# Substitutions in a nanobody designed against SpaK

The target is the subtilin biosynthesis sensor protein SpaK from unclassified Lachnospiraceae, possibly a single domain of it.

Target sequence: MFKSIDETDKFSYEDCVLTGIEKAEDGLIMDVEALIVRDNNSQNTNFTESYAGPTAIKFVDGKITDIVKAGFKYYDADGRLIKEVPDEPVVKPQWESLIKTFDGNYLPALDKGDGRYTVEIEMSEDDGTQGNSYLLTIEASGVVITWDRYLNRVGR

Starting nanobody, numbered sequentially rather than by an antibody scheme: QVQLQESGGGSVQPGGSLTLSCAASGYTSGIRRMGWFRQAPGKENEGVAAILRRTGATTYADSVKGRFTISRDNAKDTVYLRMNSLKPEDTAIYYCASRFTYLRLDSINFYWGQGTQVTVSS

All structures and outcomes here are computed predictions, and none has been confirmed by experiment.

## R54T/T55S/F110I

In the nanobody's CDR2, R54 forms salt bridges with target E14 and D15, and T55 rests against D15. F110, in CDR3, lies against target F72, Y74 and Q130, pairing its backbone with K73 and Y75.

Predicted affinity increases, making this mutant the best design so far. T54 touches target E14 and hydrogen-bonds to D15, S55 adds a backbone hydrogen bond to D15, and I110 keeps the phenylalanine's contacts. Small polar residues seem able to replace the salt bridges, though no single substitution can be credited.

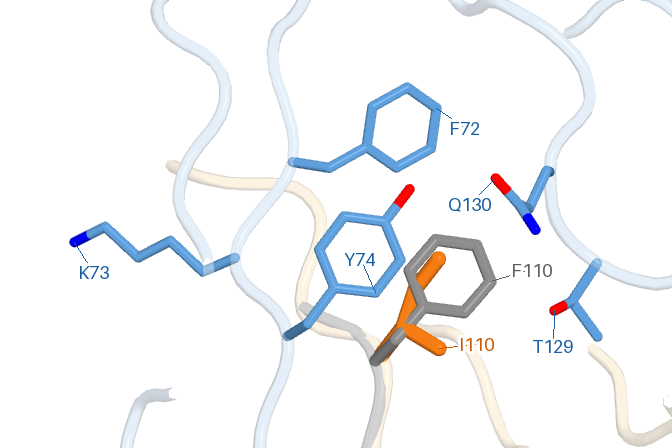
F110I beside target F72, K73, Y74 and Q130, with the old side chain gray, the new one orange and target residues blue. In every panel, a dashed line is a polar contact in that particular model; the description keeps to bonds found in a majority of the models.

## A97Y/S107G/N109L

All three positions lie in CDR3. A97 only grazes target T129, while S107 contacts target K73 and N109 contacts Y75.

The mutant ranks higher and becomes the best design so far. Y97 reaches target Q130 and hydrogen-bonds to its backbone, L109 meets K73, and G107 makes little contact. The nanobody's R99 and R104 gain salt bridges to target E120 and D111, respectively. The benefit may come from tyrosine's reach, from these charge pairs, or from both.

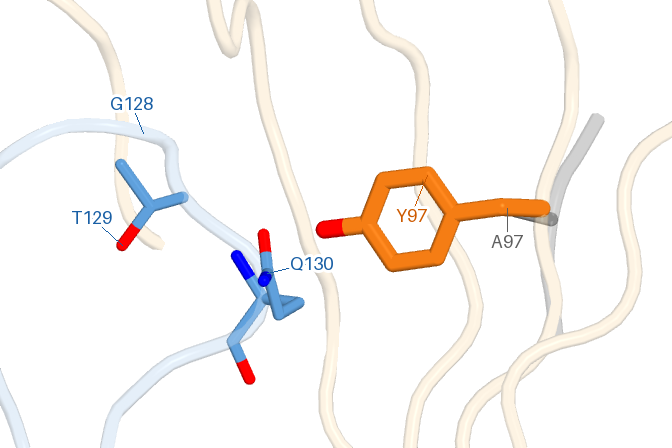
A97Y near target G128, T129 and Q130.

## T54G/I108V/Y111K

The nanobody's T54 hydrogen-bonds to target E14 and D15. In CDR3, I108 lies against target A70 and F72 and pairs its backbone with G71 and K73, while Y111 rests on target Y75.

Predicted affinity decreases sharply, and the substitutions are dropped. G54 hardly reaches the acidic pair, and V108 loses consistent contact, backbone pairing included. K111 still touches target Y75 and adds A77. Lost hydrogen bonding at 54 and 108 is a plausible cause.

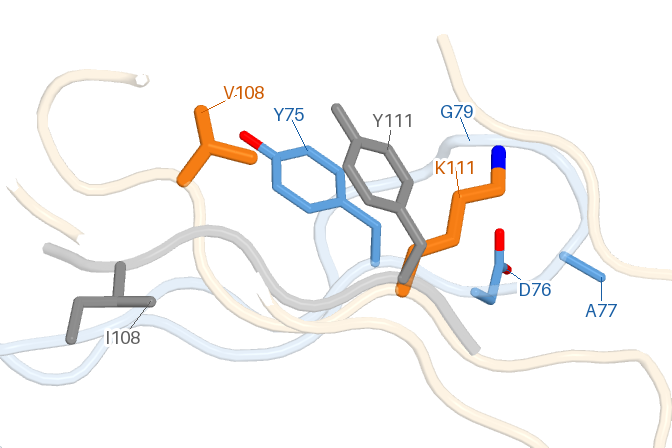
I108V and Y111K near target Y75, D76 and A77, with the old binder laid onto the new pose.

## R99H/T101V/I110V

In CDR3, R99 forms salt bridges with target E120 and E122 and hydrogen-bonds to S133 and the backbone of Q130 and G131. T101 touches target P108, and I110 contacts target F72, Y74 and Q130.

This combination is predicted to be harmful and is not kept. H99 and V101 scarcely meet the target, while V110 loses Q130 but retains its backbone pairing. Histidine, shorter than arginine and mostly neutral, probably cannot sustain the polar network.

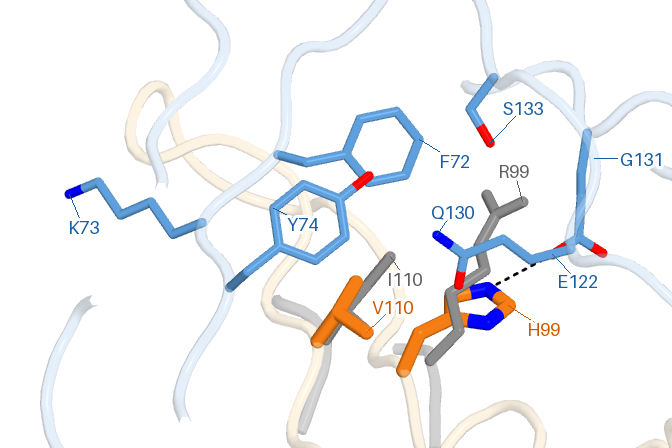
I110V and R99H among target F72, Y74, E122, Q130 and S133.

## R32F/T54G/Y97A

R32, in CDR1, forms a salt bridge with target E122, touches P108 and hydrogen-bonds to the backbone of E14. The nanobody's T54 bonds to target E14 and D15, and its Y97 to the Q130 backbone.

The mutant ranks far lower and is set aside. F32 lies against target E14, Y106, P108 and E122 without polar bonds, G54 makes only faint contact, and A97 has no stable partner. Each substitution removes hydrogen bonding, so the cost may be shared.

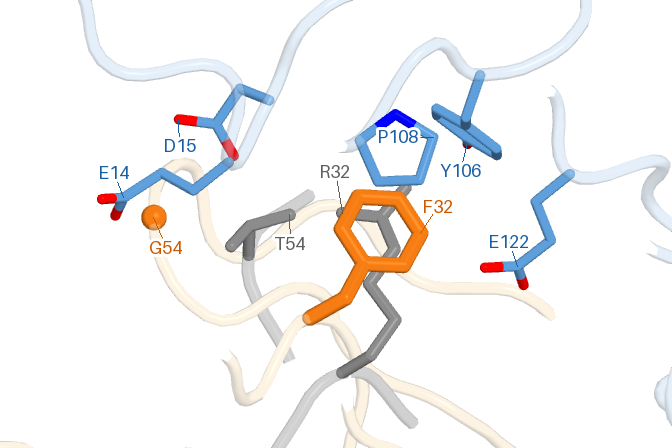
R32F and T54G near target E14, D15, Y106, P108 and E122.

## R33K/A50I/L52V

R33, in CDR1, forms a salt bridge with target E122, bonds to the M123 backbone and touches Q130. In CDR2, A50 brushes target G128 and T129, and L52 rests against Y106.

Predicted affinity is much lower, so the best design so far stands. K33 pairs with target E122 and D126 but loses the backbone bond, I50 meets G128, and V52 no longer reaches Y106. The nanobody's R99 also loses its bridge to target E120. Keeping a positive charge at 33 apparently cannot offset these losses.

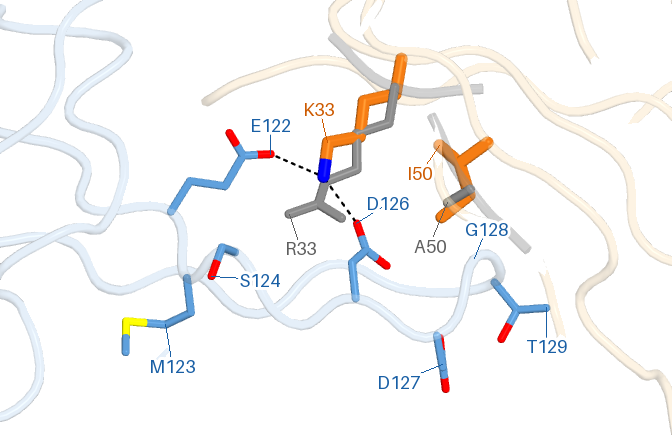
R33K and A50I near target E122, M123, D126, G128 and T129.

## G107P

The nanobody's G107 makes only glancing contact with target G71, F72 and D87.

Predicted affinity increases, and this mutant is the new best design so far. P107 sits against target F72 and K73. The pose shifts, bringing nanobody R32 to target Y106, R33 to the D126 backbone and framework N45 to T129, while T54 and R99 give up some hydrogen bonds. Proline probably adds nonpolar contact and stiffens CDR3 just before the stretch that pairs with the target's strand.

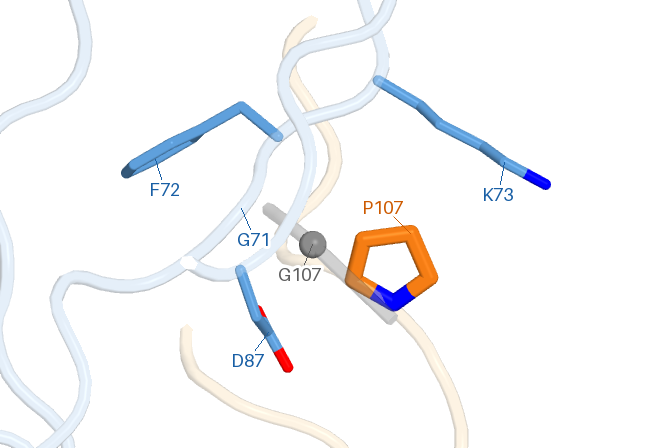
G107P beside target G71, F72, K73 and D87.

## T101K

In the shifted pose, the nanobody's T101 hydrogen-bonds to target E120.

The substitution is predicted to be harmless but brings no gain, so threonine stays. K101 forms a salt bridge with target E14 while approaching the like charge of R156, and neighboring nanobody Y102 loses its contacts with target E120. These effects may roughly cancel.

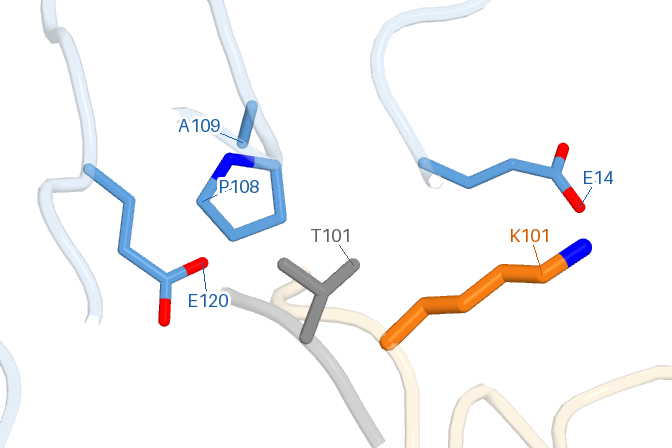
T101K near target E14, P108, A109 and E120.

## R33Y/T54D/R104K

The nanobody's R33 now bridges to target E122 and D126, and its T54 hydrogen-bonds to target E14 and R156. R104, in CDR3, pairs with target D111 and bonds to the K112 backbone.

Predicted affinity decreases, and none of the substitutions is retained. Y33 hydrogen-bonds to target E122 but forms no salt bridges, D54 places a negative charge beside E14, and K104 keeps only D111. A poorer charge match with this acidic surface is the likely explanation.

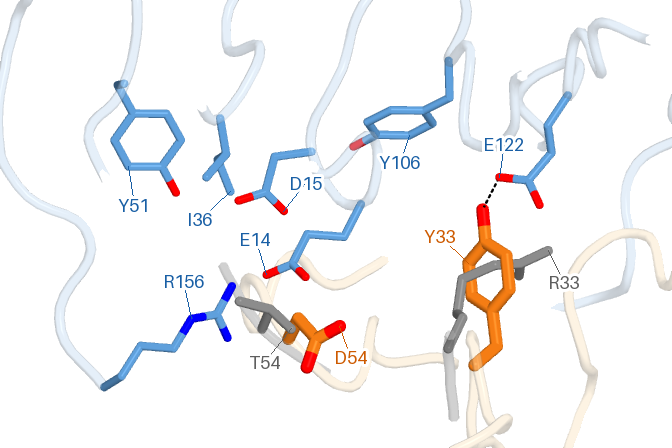
T54D and R33Y near target E14, D15, E122 and R156.

## L52Y/T54A/Y102D

The nanobody's L52 touches target Y106, and its T54 bonds to target E14 and R156. Y102, in CDR3, lies across target T118, E120 and L135, with a backbone hydrogen bond to E120.

The mutant ranks much lower and is discarded. Y52 keeps target Y106 and gains a hydrogen bond to E122, but A54 merely touches E14, and D102 makes no lasting contact. Aspartate probably suits neither the nonpolar L135 nor the acidic E120, and losing the hydroxyl at 54 may add to the cost.

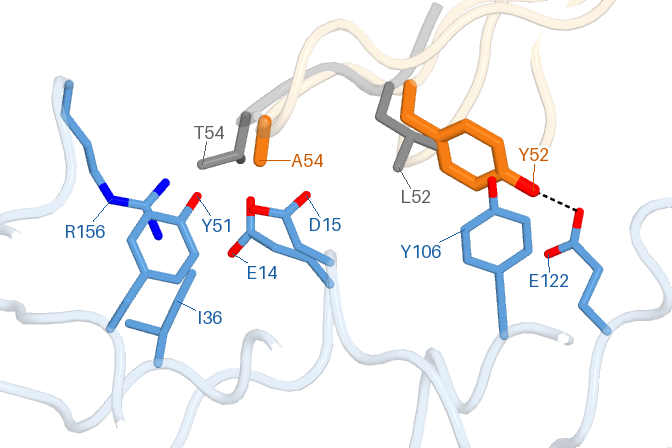
T54A and L52Y near target E14, Y106, E122 and R156.

## Y111D

The nanobody's Y111 rests against target Y75.

This substitution alone is predicted to be very harmful, and tyrosine is kept. D111 of the nanobody hardly reaches target Y75, and its R33 loses the bonds to target D126. A short, charged side chain presumably cannot replace the aromatic contact, and the disturbance seems to spread to CDR1.

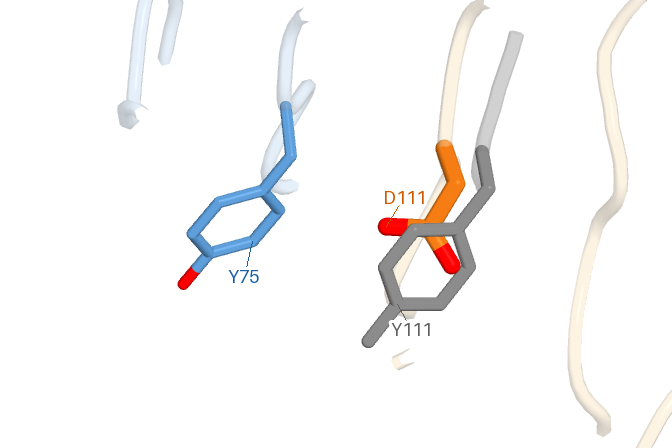
Y111D beside target Y75.

## R32Y

The nanobody's R32 contacts target Y106 and P108, bonds to the E14 backbone and forms a salt bridge with E122.

Predicted affinity is essentially unchanged, and arginine remains. Y32 lies against target E14 and P108 and hydrogen-bonds to E122. The charge at 32 therefore appears dispensable, at least when another large side chain can still bond to that glutamate.

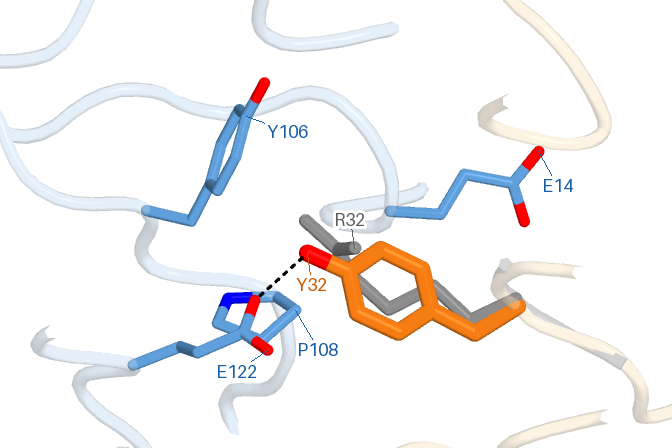
R32Y among target E14, Y106, P108 and E122.

## S55D

The nanobody's S55 touches target D15 and hydrogen-bonds to it through its own backbone.

Predicted affinity decreases steeply, so serine stays. D55 leaves target D15 and bonds to Y106 instead, while nanobody T54 loses its hydrogen bond to target E14. Repulsion from the acidic E14 and D15 probably unsettles CDR2.

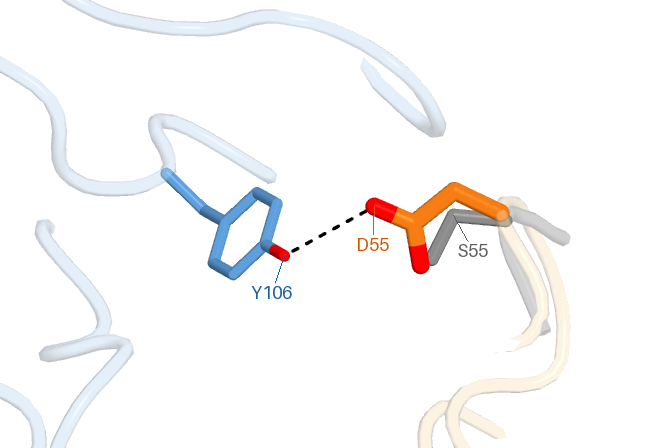
S55D near target Y106, with the old binder laid onto the new pose.

## R33D

The nanobody's R33 forms salt bridges with target E122 and D126 and also bonds to the D126 backbone.

The mutant ranks far lower and is not carried forward. D33 loses these interactions and sits close to the like charge of target E122. With no other substitution present, the exchange of attraction for repulsion is the most likely cause.

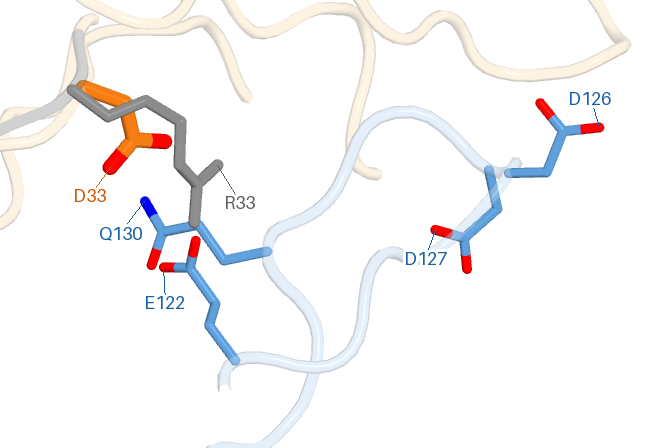
R33D near target E122, D126, D127 and Q130.

## R32L/Y102M/L109I

The nanobody's R32 engages target E14, Y106, P108 and E122, and its Y102 covers target T118, E120 and L135. L109 lies only loosely against target K73 and Y75.

Predicted affinity is lower, and the substitutions are dropped. L32 keeps only target P108, M102 contacts A109, T118 and L135 but loses E120, and I109 meets Y75. Nanobody R33 and R99 also lose their bridges to target D126. Nonpolar contact seems not to compensate for the missing polar bonds.

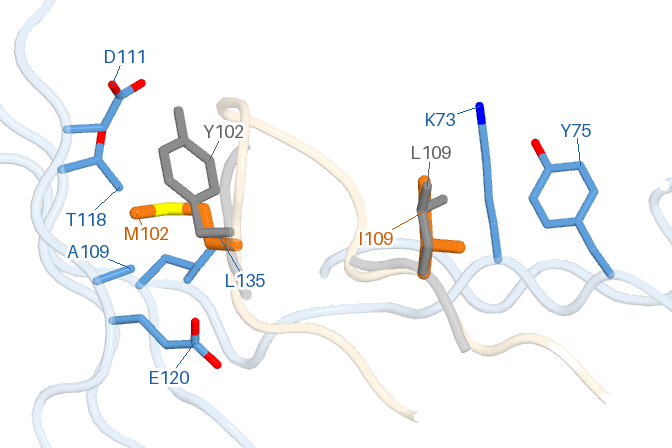
Y102M and L109I near target K73, Y75, T118, E120 and L135.

## What the predictions favor for SpaK

The best design overall carries R54T/T55S/A97Y/S107P/N109L/F110I. It ranks far higher than the starting nanobody, and its interface is predicted with confidence.

Its sequence: QVQLQESGGGSVQPGGSLTLSCAASGYTSGIRRMGWFRQAPGKENEGVAAILRTSGATTYADSVKGRFTISRDNAKDTVYLRMNSLKPEDTAIYYCYSRFTYLRLDPILIYWGQGTQVTVSS

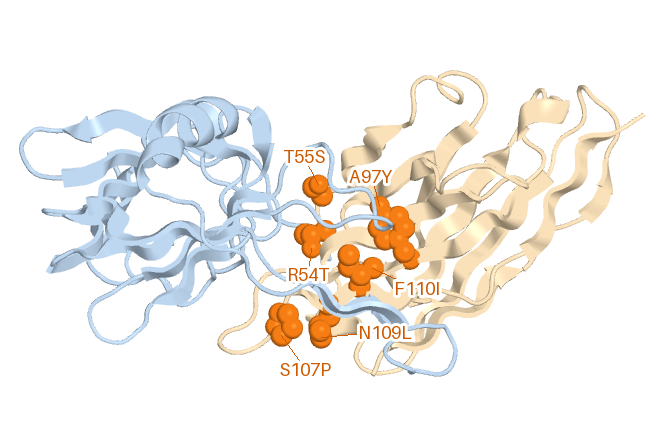
The whole final complex, with the target pale blue, the binder pale orange and side chains that differ from the start as orange spheres.

The predictions favor a nanobody whose residues 108, 110 and 112 pair their backbones with the target stretch from G71 to A77. Proline at 107, isoleucines at 108 and 110, tyrosine at 111 and tryptophan at 112 supply nonpolar contact with target F72 through Y75. Single substitutions support P107 and Y111 most directly.

They also favor arginines at nanobody positions 33 and 99, facing the target's acidic E120, E122 and D126, and a positive residue at 104 for target D111. Small, neutral hydroxyl residues suit 54 and 55, beside target E14 and D15. Tyrosine at 97, leucine at 52 and tyrosine at 102 complete the interface, although the evidence for these and for 54, 99 and 104 comes only from combined substitutions. Position 32 tolerates tyrosine, and 101 tolerates lysine.

The clearest thing to avoid is added negative charge. Aspartate alone at nanobody position 33, 55 or 111 sharply lowers predicted affinity, and mutants carrying it at 54 or 102 also rank lower. Shortening side chains until they lose contact, as at 52, 54, 99 and 108, likewise appears unfavorable.